# Mutating an antibody Fv against a SAF domain-containing protein

## The starting design

The starting design was an antibody Fv that used both chains to contact its target, a SAF domain-containing protein from a marine sediment metagenome. Every structure and effect described here was computed by prediction, and none was measured. Residues are numbered sequentially along each chain, not by an antibody scheme.

Target: MPQVTEQVTFAQRLEPLQGLKLEEAVPIDGRVISALFNFPDGCYDPATGNYLVSMAVGHGSKQICPSADMLGLNNATPVFPVNQVVKANDILWAVMENADGLNPHGVSIIVTIVG

Starting design: VH: QVQLVQSGAEVKKPGSSVKVSCKASGYTVTGWYIHWVRQAPGQGLEWIGYINPLTGRKEYNQKFKDKATITADESTNTAYMELSSLRSEDTAVYYCARFDRDTSYWGQGTLVTVSS VL: DIQMTQSPSTLSASVGDRVTITCSASSSVKAVHWYQQKPGKAPKLLIYTTSNLASGVPARFSGSGSGTEFTLTISSLQPDDFATYYCHQISSTSTTFGQGTKVEVK

Computed backbone of the complex, before any changes:
């Protein structure tokens, strides 16, 4: 069978002091090979030294990126390698939190699957 | 509409513990942070900590880090605060609250009285 | 932790007076919120993000400031305004209230 590449996108405008869990069905049998996270500018509080937006992505009951805790960055679009076997219609999820008490933040995660 | 409903008043002996609940309702998007704030008789407001019931993320005021344990039940959208090793100085009204950008929602308050 | 200090702690005033309450932060904060509280009741939001009037709050209330210094002003005090007022800041790891300013009848 020819190799197929699919992407699953989680995009959200997080309101102040809001967290969400988003779920999407896996579109094909295959392997998650990467996760891209987009953190806009303004996601760092120099007064406390803390990142304001935290994100993670998972498959079923397992968090797959990052492997523990949640990822927090500022003005960055990192891509992480992932190696997670998946089947069509499995649940991929994203957890996204905005601890900024003042500003909303537009964020996204792109998960790449090959099968 | 948003409502935060707290458990009823408690009278406790020194050295015991108490668990106060805060059930949130009236909003379709869960995962809003729930804060705990206390007010001793005749005193000002003191922030204790928060939890996101959806994710379990929590933070504490350093003053309360060894006194309070904040938890949540995502399925019922309920936050809990347990206070341990109660002392008379812990006598206060304990509020849960949600702080949105342009509004705030407060529970009715739970009076915890610690006396011999 | 950021400390919020209000001044004065108590203020005696008459109906019609202009009342000004100040809030000083121990280090720079992005914004403060102002709350009104009457005995036996939960606080009520008056001003959010330093200068924005919350829904249903009379226009005689206003807020200003930046950095470490913030003020709440009541342009013409009304009988309903005798209460305790708190400034409030929220950050990602903490929230801090000022100690309160009681506005009482002269």
């Amino acid at each position: 069978m020819p190799q197929v590449t699919e992407q699953v996108t989680f995009a959200q405008r997080l309101e102040p002091l809001q967290g969400l869990k988003l779920e999407e069905a896996v579109p094909i049998d295959g392997r998650v090979i990467s996760a891209l996270f987009n953190f806009p500018d303004g996601c760092y509080d120099p007064a406390t030294g803390n990142y304001l937006v935290s994100m993670a992505v998972g498959h079923g009951s397992k968090q797959i990126c990052p492997s523990a805790d949640m990822l927090g960055l500022n003005n960055a679009t990192p891509v992480f390698p992932v190696n997670q076997v998946v089947k069509a219609n499995d649940i991929l999820w994203a957890v996204m939190e905005n601890a900024d008490g003042l500003n909303p933040h537009g964020v996204s995660i792109i998960v790449t699957i090959v099968g | 509409q948003v409502q935060l409903v707290q458990s009823g008043a408690e009278v406790k002996k020194p050295g015991s513990s108490v668990k106060v609940s805060c059930k949130a309702s009236g909003y379709t998007v869960t995962g809003w942070y729930i804060h705990w704030v206390r007010q001793a008789p005749g005193q000002g407001l003191e922030w204790i900590g928060y939890i996101n019931p959806l994710t379990g993320r929590k933070e504490y005021n350093q003053k309360f880090k060894d006194k309070a344990t904040i938890t949540a039940d995502e399925s019922t959208n309920t936050a809990y605060m347990e206070l341990s090793s109660l002392r008379s100085e812990d006598t206060a009204v304990y509020y849960c609250a949600r702080f949105d950008r342009d509004t705030s929602y407060w529970g009715q308050g739970t009076l915890v009285t610690v006396s011999s | 932790d950021i400390q919020m200090t209000q001044s004065p702690s108590t203020l005696s005033a008459s109906v019609g007076d202009r009342v000004t309450i100040t809030c000083s932060a121990s280090s720079s904060v992005k914004a403060v919120h102002w709350y009104q509280q009457k005995p036996g009741k939960a606080p009520k939001l008056l001003i959010y993000t330093t200068s924005n009037l919350a829904s249903g709050v009379p226009a005689r209330f206003s807020g200003s400031g930046s950095g470490t210094e913030f003020t709440l002003t009541i342009s013409s005090l009304q009988p309903d305004d005798f209460a305790t007022y708190y400034c409030h800041q929220i950050s990602s790891t903490s929230t801090t209230f000022g100690q309160g300013t009681k506005v009482e009848v002269k």

Heavy-chain CDR-H1 lay along a target strand, where G31 and Y33 made backbone hydrogen bonds with target G19 and L17, and W32 rested against E15 and Q18. Target E97 accepted hydrogen bonds from heavy-chain Y33, N52 and T55 and formed a salt bridge with heavy-chain R57.

The light chain mostly met target loops. Its K30 and A31 lay against target L102, I90 against L17 and G101, S92 against A99, and T93 against N50.

## Trial 1: light-chain K30->I/H33->F

The light-chain pair K30->I/H33->F scored below the starting design, which was the running best. In CDR-L1, K30 had leaned on target L102, while H33 only grazed it. Two hydrophobic side chains might seem good partners for a leucine, but the variant could not be placed reliably on the target. Its new contacts were therefore unknown, and neither mutation could be blamed individually.

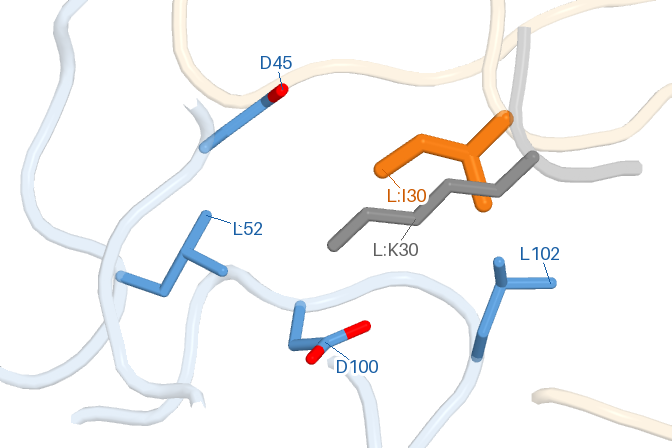
Light-chain K30->I near target D45, L52, D100 and L102, with the old side chain in gray, the new one in orange and target residues in blue. Each close-up shows one of several predicted models, with close polar atoms joined by dashes; the text counts only contacts that most of the models share.

## Trial 2: heavy-chain G31->R / light-chain I90->Y

Combining heavy-chain G31->R with light-chain I90->Y gave a design that scored below the running best. The glycine had bonded to the backbone of target G19, and the isoleucine had sat against target L17 and G101. Both replacements were larger, so crowding was possible at either site, but the prediction offered no dependable arrangement in which to check.

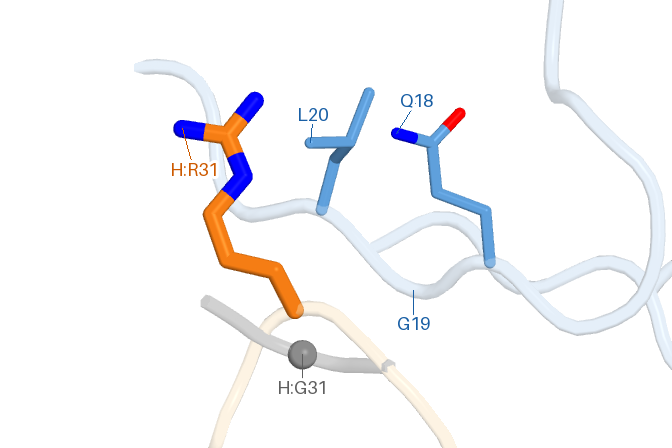
Heavy-chain G31->R beside target Q18, G19 and L20.

## Trial 3: light-chain A31->G

On its own, light-chain A31->G scored below the running best. The alanine's methyl group had touched target L102. Glycine removes that group and frees the backbone, either of which might have unsettled CDR-L1, although the modelled complex was too uncertain to say.

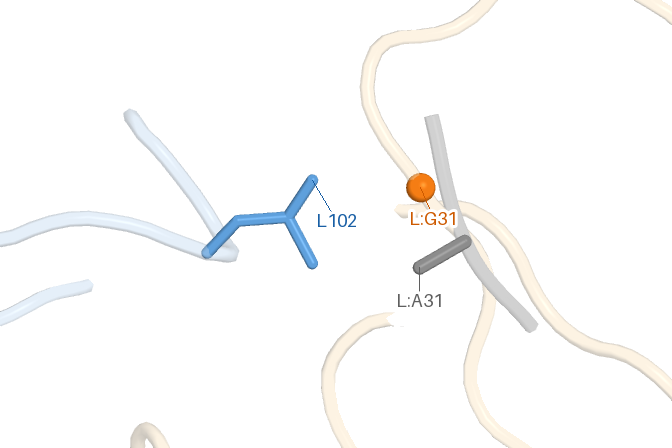
Light-chain A31->G next to target L102.

## Trial 4: heavy-chain T55->H / light-chain H33->L

The variant carrying heavy-chain T55->H and light-chain H33->L also came in below the running best. T55, in CDR-H2, had done two jobs, nestling against target V95 and E97 and hydrogen bonding to E97. A histidine ring would not easily reproduce the geometry of that short side chain. However, no clear binding mode emerged, and the loss of light-chain H33, at the fringe of target L102, could also have mattered.

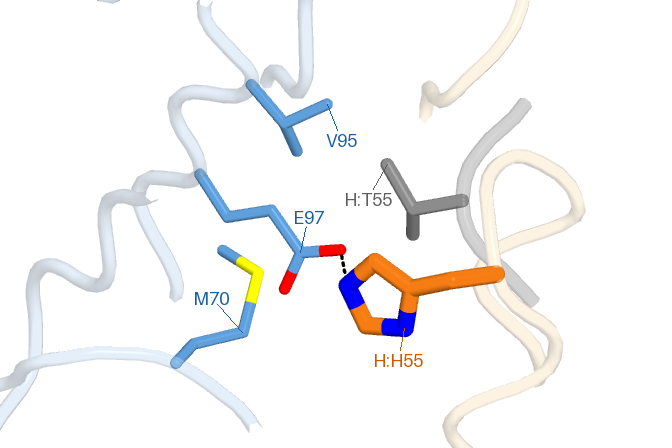
Heavy-chain T55->H among target M70, V95 and E97.

## Trial 5: heavy-chain G31->D

Heavy-chain G31->D scored far above the running best and replaced it. The aspartate kept the glycine's backbone hydrogen bond with target G19 and added a contact with L20. A short side chain thus appeared to extend the interface without disturbing the pairing of the two backbones. Aspartate also restricts the backbone more than glycine does, which may have steadied the loop. It formed no salt bridge, so the contacts gave no reason to credit its charge.

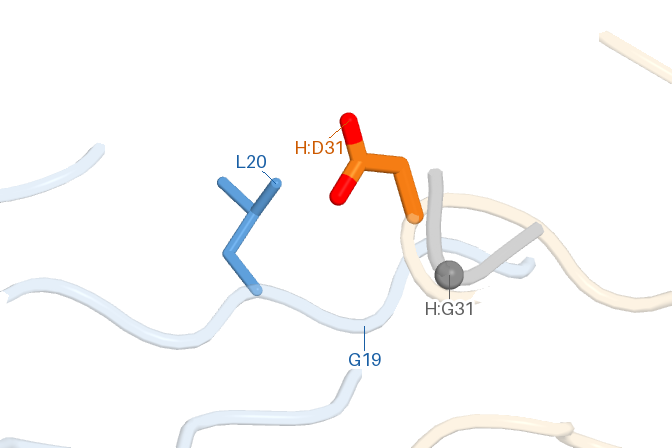
Heavy-chain G31->D alongside target G19 and L20.

## Trial 6: light-chain K30->E/S92->I

With light-chain K30->E/S92->I added, the design scored above the running best, and both mutations were carried forward. E30 still lay against target L102, as the lysine had, and gained a hydrogen bond to N103. In CDR-L3, S92 had touched only target A99, whereas I92 reached T48, N50 and L52 as well.

A branched hydrocarbon suits the nonpolar surfaces of leucine and alanine, and a carboxylate readily accepts a hydrogen bond from asparagine. Each mutation had a plausible benefit, but their shares could not be separated.

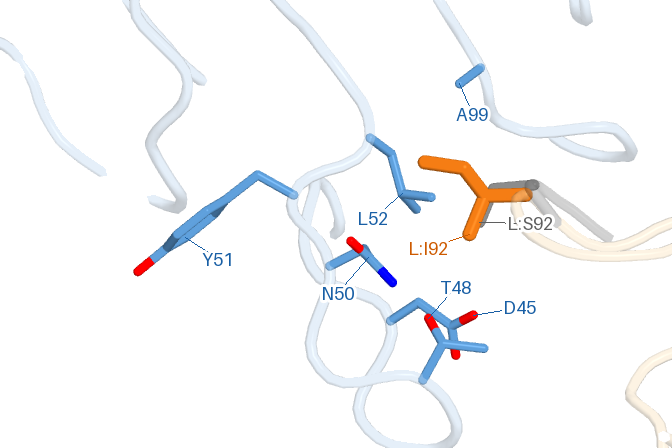
Light-chain S92->I with target D45, T48, N50, Y51, L52 and A99.

## Trial 7: heavy-chain L54->Y

Heavy-chain L54->Y scored far below the running best. The leucine, in CDR-H2, had fitted against target G19, L20 and V95, a largely nonpolar strand surface. Tyrosine is longer, flatter and tipped with a hydroxyl, and it probably suited that surface poorly. This remained an inference, since the variant had no trustworthy predicted position.

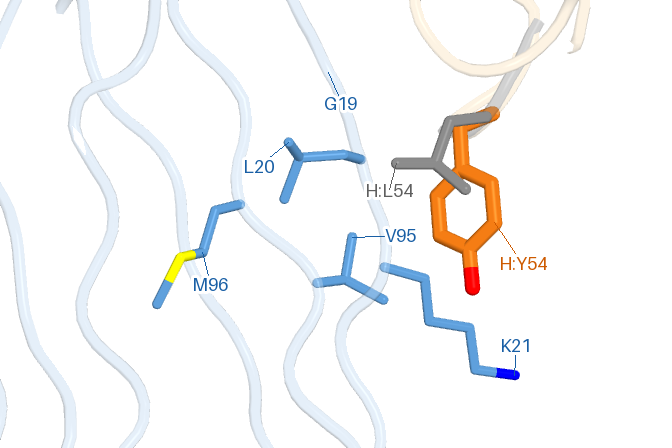
Heavy-chain L54->Y near target G19, L20, K21, V95 and M96.

## Trial 8: heavy-chain N52->K / light-chain I90->N

Together, heavy-chain N52->K and light-chain I90->N dropped the design far below the running best. N52 had hydrogen bonded to target E97. Lysine offers a complementary charge, but its much greater length could carry that charge past the carboxylate. Asparagine at light-chain 90 meanwhile put a polar group where isoleucine had covered target L17 and G101. Either could have been costly, and the model did not settle on a convincing complex.

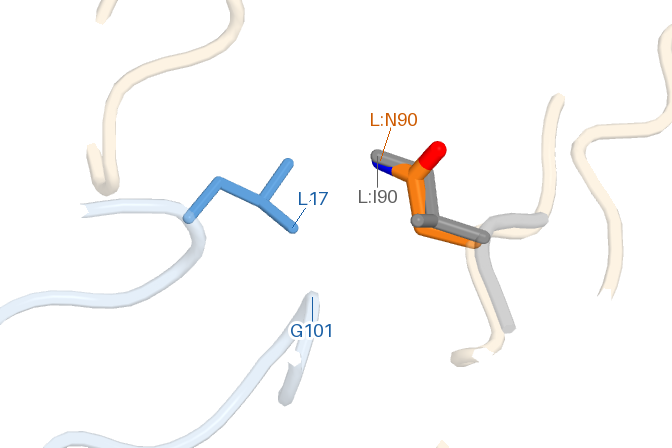
Light-chain I90->N near target L17 and G101, with the variant laid onto the earlier design's pose.

## Trial 9: heavy-chain D31->A

Trimming the side chain with heavy-chain D31->A left the design below the running best, so the aspartate stayed. The backbone hydrogen bond with target G19 survived, but the contact with L20 disappeared, as did that between light-chain I90 and target L17. Glycine and alanine had now both missed L20 and both scored below aspartate. This suggested that reaching L20 mattered, and that merely replacing a flexible glycine was not enough.

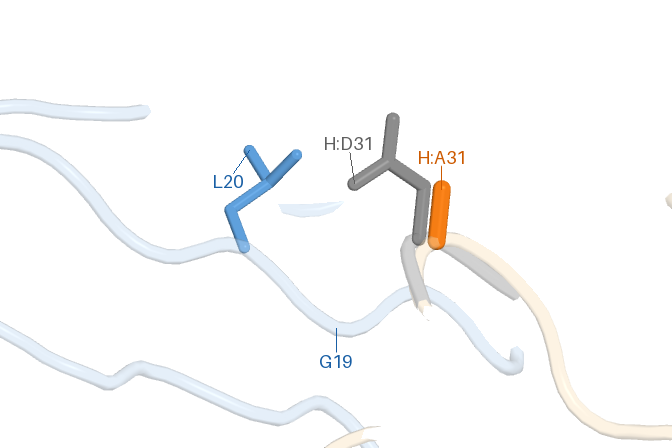
Heavy-chain D31->A beside target G19 and L20.

## Trial 10: light-chain E30->Q

Light-chain E30->Q scored about level with the running best, which kept E30. Glutamine has nearly the shape of glutamate, and it preserved both the contact with target L102 and the hydrogen bond to N103. The negative charge therefore seemed dispensable, provided the side chain had similar reach and could still hydrogen bond.

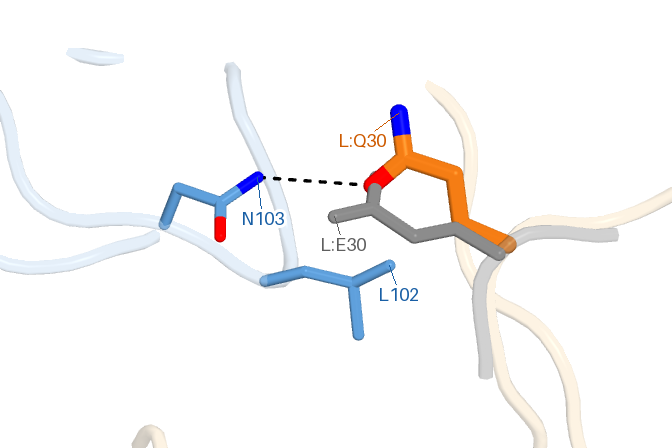
Light-chain E30->Q with target L102 and N103.

## Trial 11: light-chain A31->R

Light-chain A31->R scored far below the running best. Like the alanine, the arginine touched target L102, and it added a hydrogen bond to that residue's backbone. Elsewhere, heavy-chain Y33 gained contacts with target Q18 and E97, and heavy-chain Y50 with L17.

Three interactions were lost, however: the hydrogen bond from heavy-chain R57 to target S54, the contact of heavy-chain R101 with P16, and the hydrogen bond between light-chain E30 and N103. Accommodating the long side chain apparently shifted the fit of both chains. A new hydrogen bond has to be weighed against what it displaces.

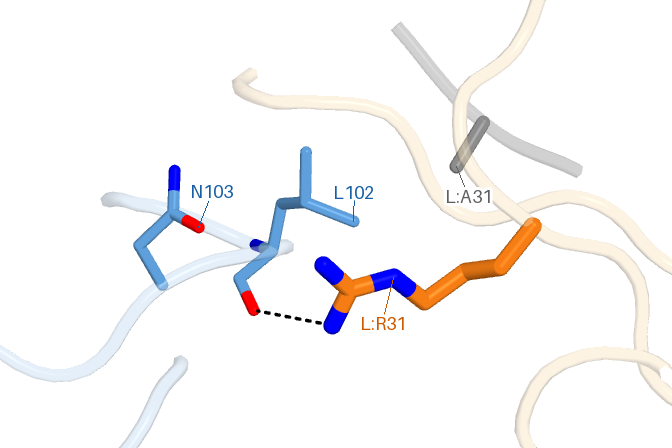
Light-chain A31->R next to target L102 and N103.

## Trial 12: light-chain E30->W/A31->V

The double mutation E30->W/A31->V in the light chain landed far below the running best. Both original residues had contacted target L102, and E30 had also bonded to N103. Tryptophan cannot accept a hydrogen bond as glutamate does, and valine adds bulk close to the backbone. The variant's placement was unresolved, but the result agreed with trial 1, where a more hydrophobic CDR-L1 had not helped either.

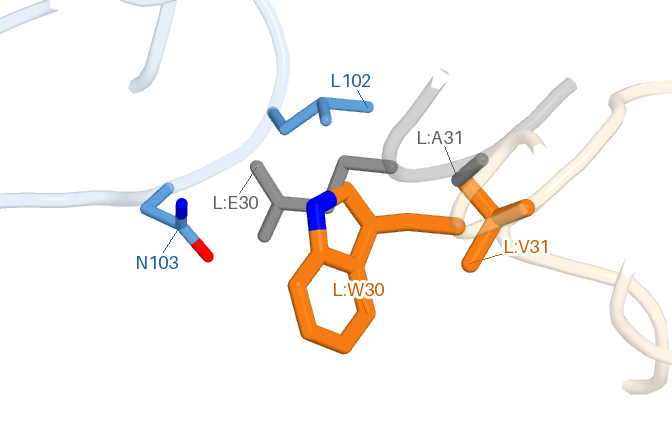
Light-chain E30->W/A31->V near target L102 and N103.

## Trial 13: heavy-chain D31->E/R101->F

Heavy-chain D31->E/R101->F yielded a design far below the running best. Glutamate kept the charge but lengthened the side chain that had fitted against target L20, beside the backbone bond to G19. In CDR-H3, phenylalanine replaced a flexible, charged arginine that had rested on target P16. Aromatic rings often stack well on proline, but this variant produced no credible complex, and the damage could not be assigned to either mutation.

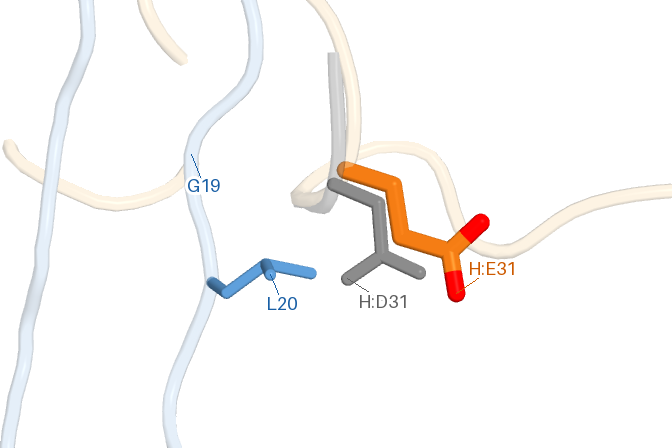
Heavy-chain D31->E alongside target G19 and L20.

## Trial 14: heavy-chain Y33->F / light-chain T95->A

Heavy-chain Y33->F with light-chain T95->A scored above the running best, and the pair was retained. F33 kept the backbone hydrogen bond with target L17 and the contacts with L17 and A99, and it also packed against E97. The tyrosine's original hydrogen bond to E97 was already absent from the running best, so removing the hydroxyl may have cost little and let the ring settle closer.

Light-chain position 95 made no persistent target contact before or after. The visible change was at F33, but an indirect contribution from A95 could not be excluded.

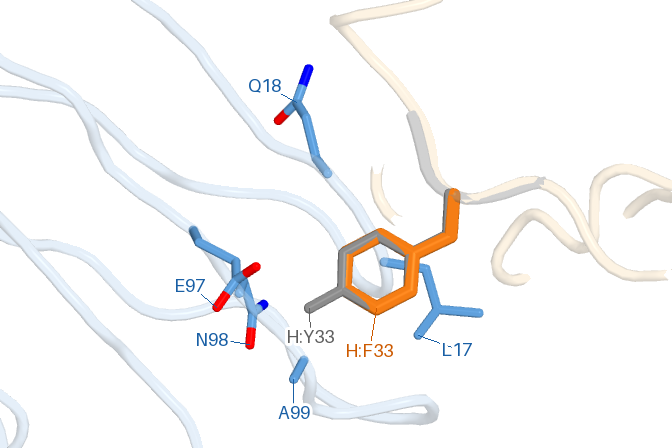
Heavy-chain Y33->F among target L17, Q18, E97, N98 and A99.

## Trial 15: light-chain A31->G

In this background, light-chain A31->G scored about the same as the running best, and the alanine was kept. The contact with target L102 dwindled to a light touch, and light-chain E30 came close to the similarly charged target D100. The same mutation had scored below the starting design in trial 3. Mutations acquired since then may have made the methyl group less important, although the contacts did not explain the difference.

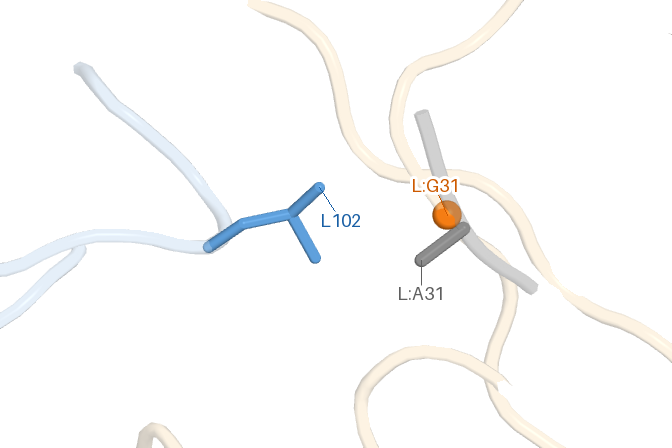
Light-chain A31->G beside target L102.

## The resulting design

The best design overall came from trial 14. It carried heavy-chain G31->D/Y33->F and light-chain K30->E/S92->I/T95->A, scored far above the starting design, and had a confidently predicted interface.

Final design: VH: QVQLVQSGAEVKKPGSSVKVSCKASGYTVTDWFIHWVRQAPGQGLEWIGYINPLTGRKEYNQKFKDKATITADESTNTAYMELSSLRSEDTAVYYCARFDRDTSYWGQGTLVTVSS VL: DIQMTQSPSTLSASVGDRVTITCSASSSVEAVHWYQQKPGKAPKLLIYTTSNLASGVPARFSGSGSGTEFTLTISSLQPDDFATYYCHQISITSATFGQGTKVEVK

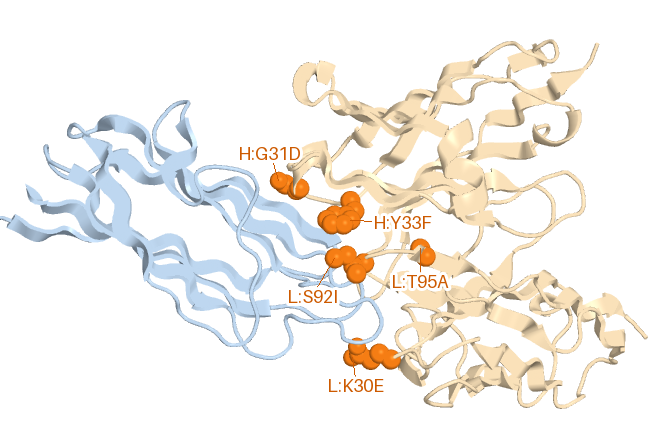
The whole final complex, with the target in pale blue, the binder in pale orange and the side chains that differ from the start as orange spheres.

## What this target wants from a binder

The predictions favored a CDR-H1 backbone paired with target L17 and G19, with aspartate at heavy-chain 31 reaching L20 and an aromatic ring at heavy-chain 33 covering L17, E97 and A99. Heavy-chain N52, T55 and R57 supplied polar partners for target E97, while W32 and R101 covered the stretch from E15 to Q18. At heavy-chain 54, leucine was strongly preferred to tyrosine.

In the light chain, the models favored glutamate or glutamine at 30, within reach of target N103, and a small residue at 31 beside L102, with alanine the safer choice. The best design placed isoleucines at 90 and 92, against target L17 and the surface around L52 and A99.

The clearest things to avoid were tyrosine at heavy-chain 54, arginine at light-chain 31, and shortening heavy-chain D31. Paired mutations also argued, less directly, against a more hydrophobic CDR-L1, larger partners for target E97, and replacing light-chain I90. Overall, the predictions favored modest changes that added contact while preserving the backbone pairing and the polar network around E97.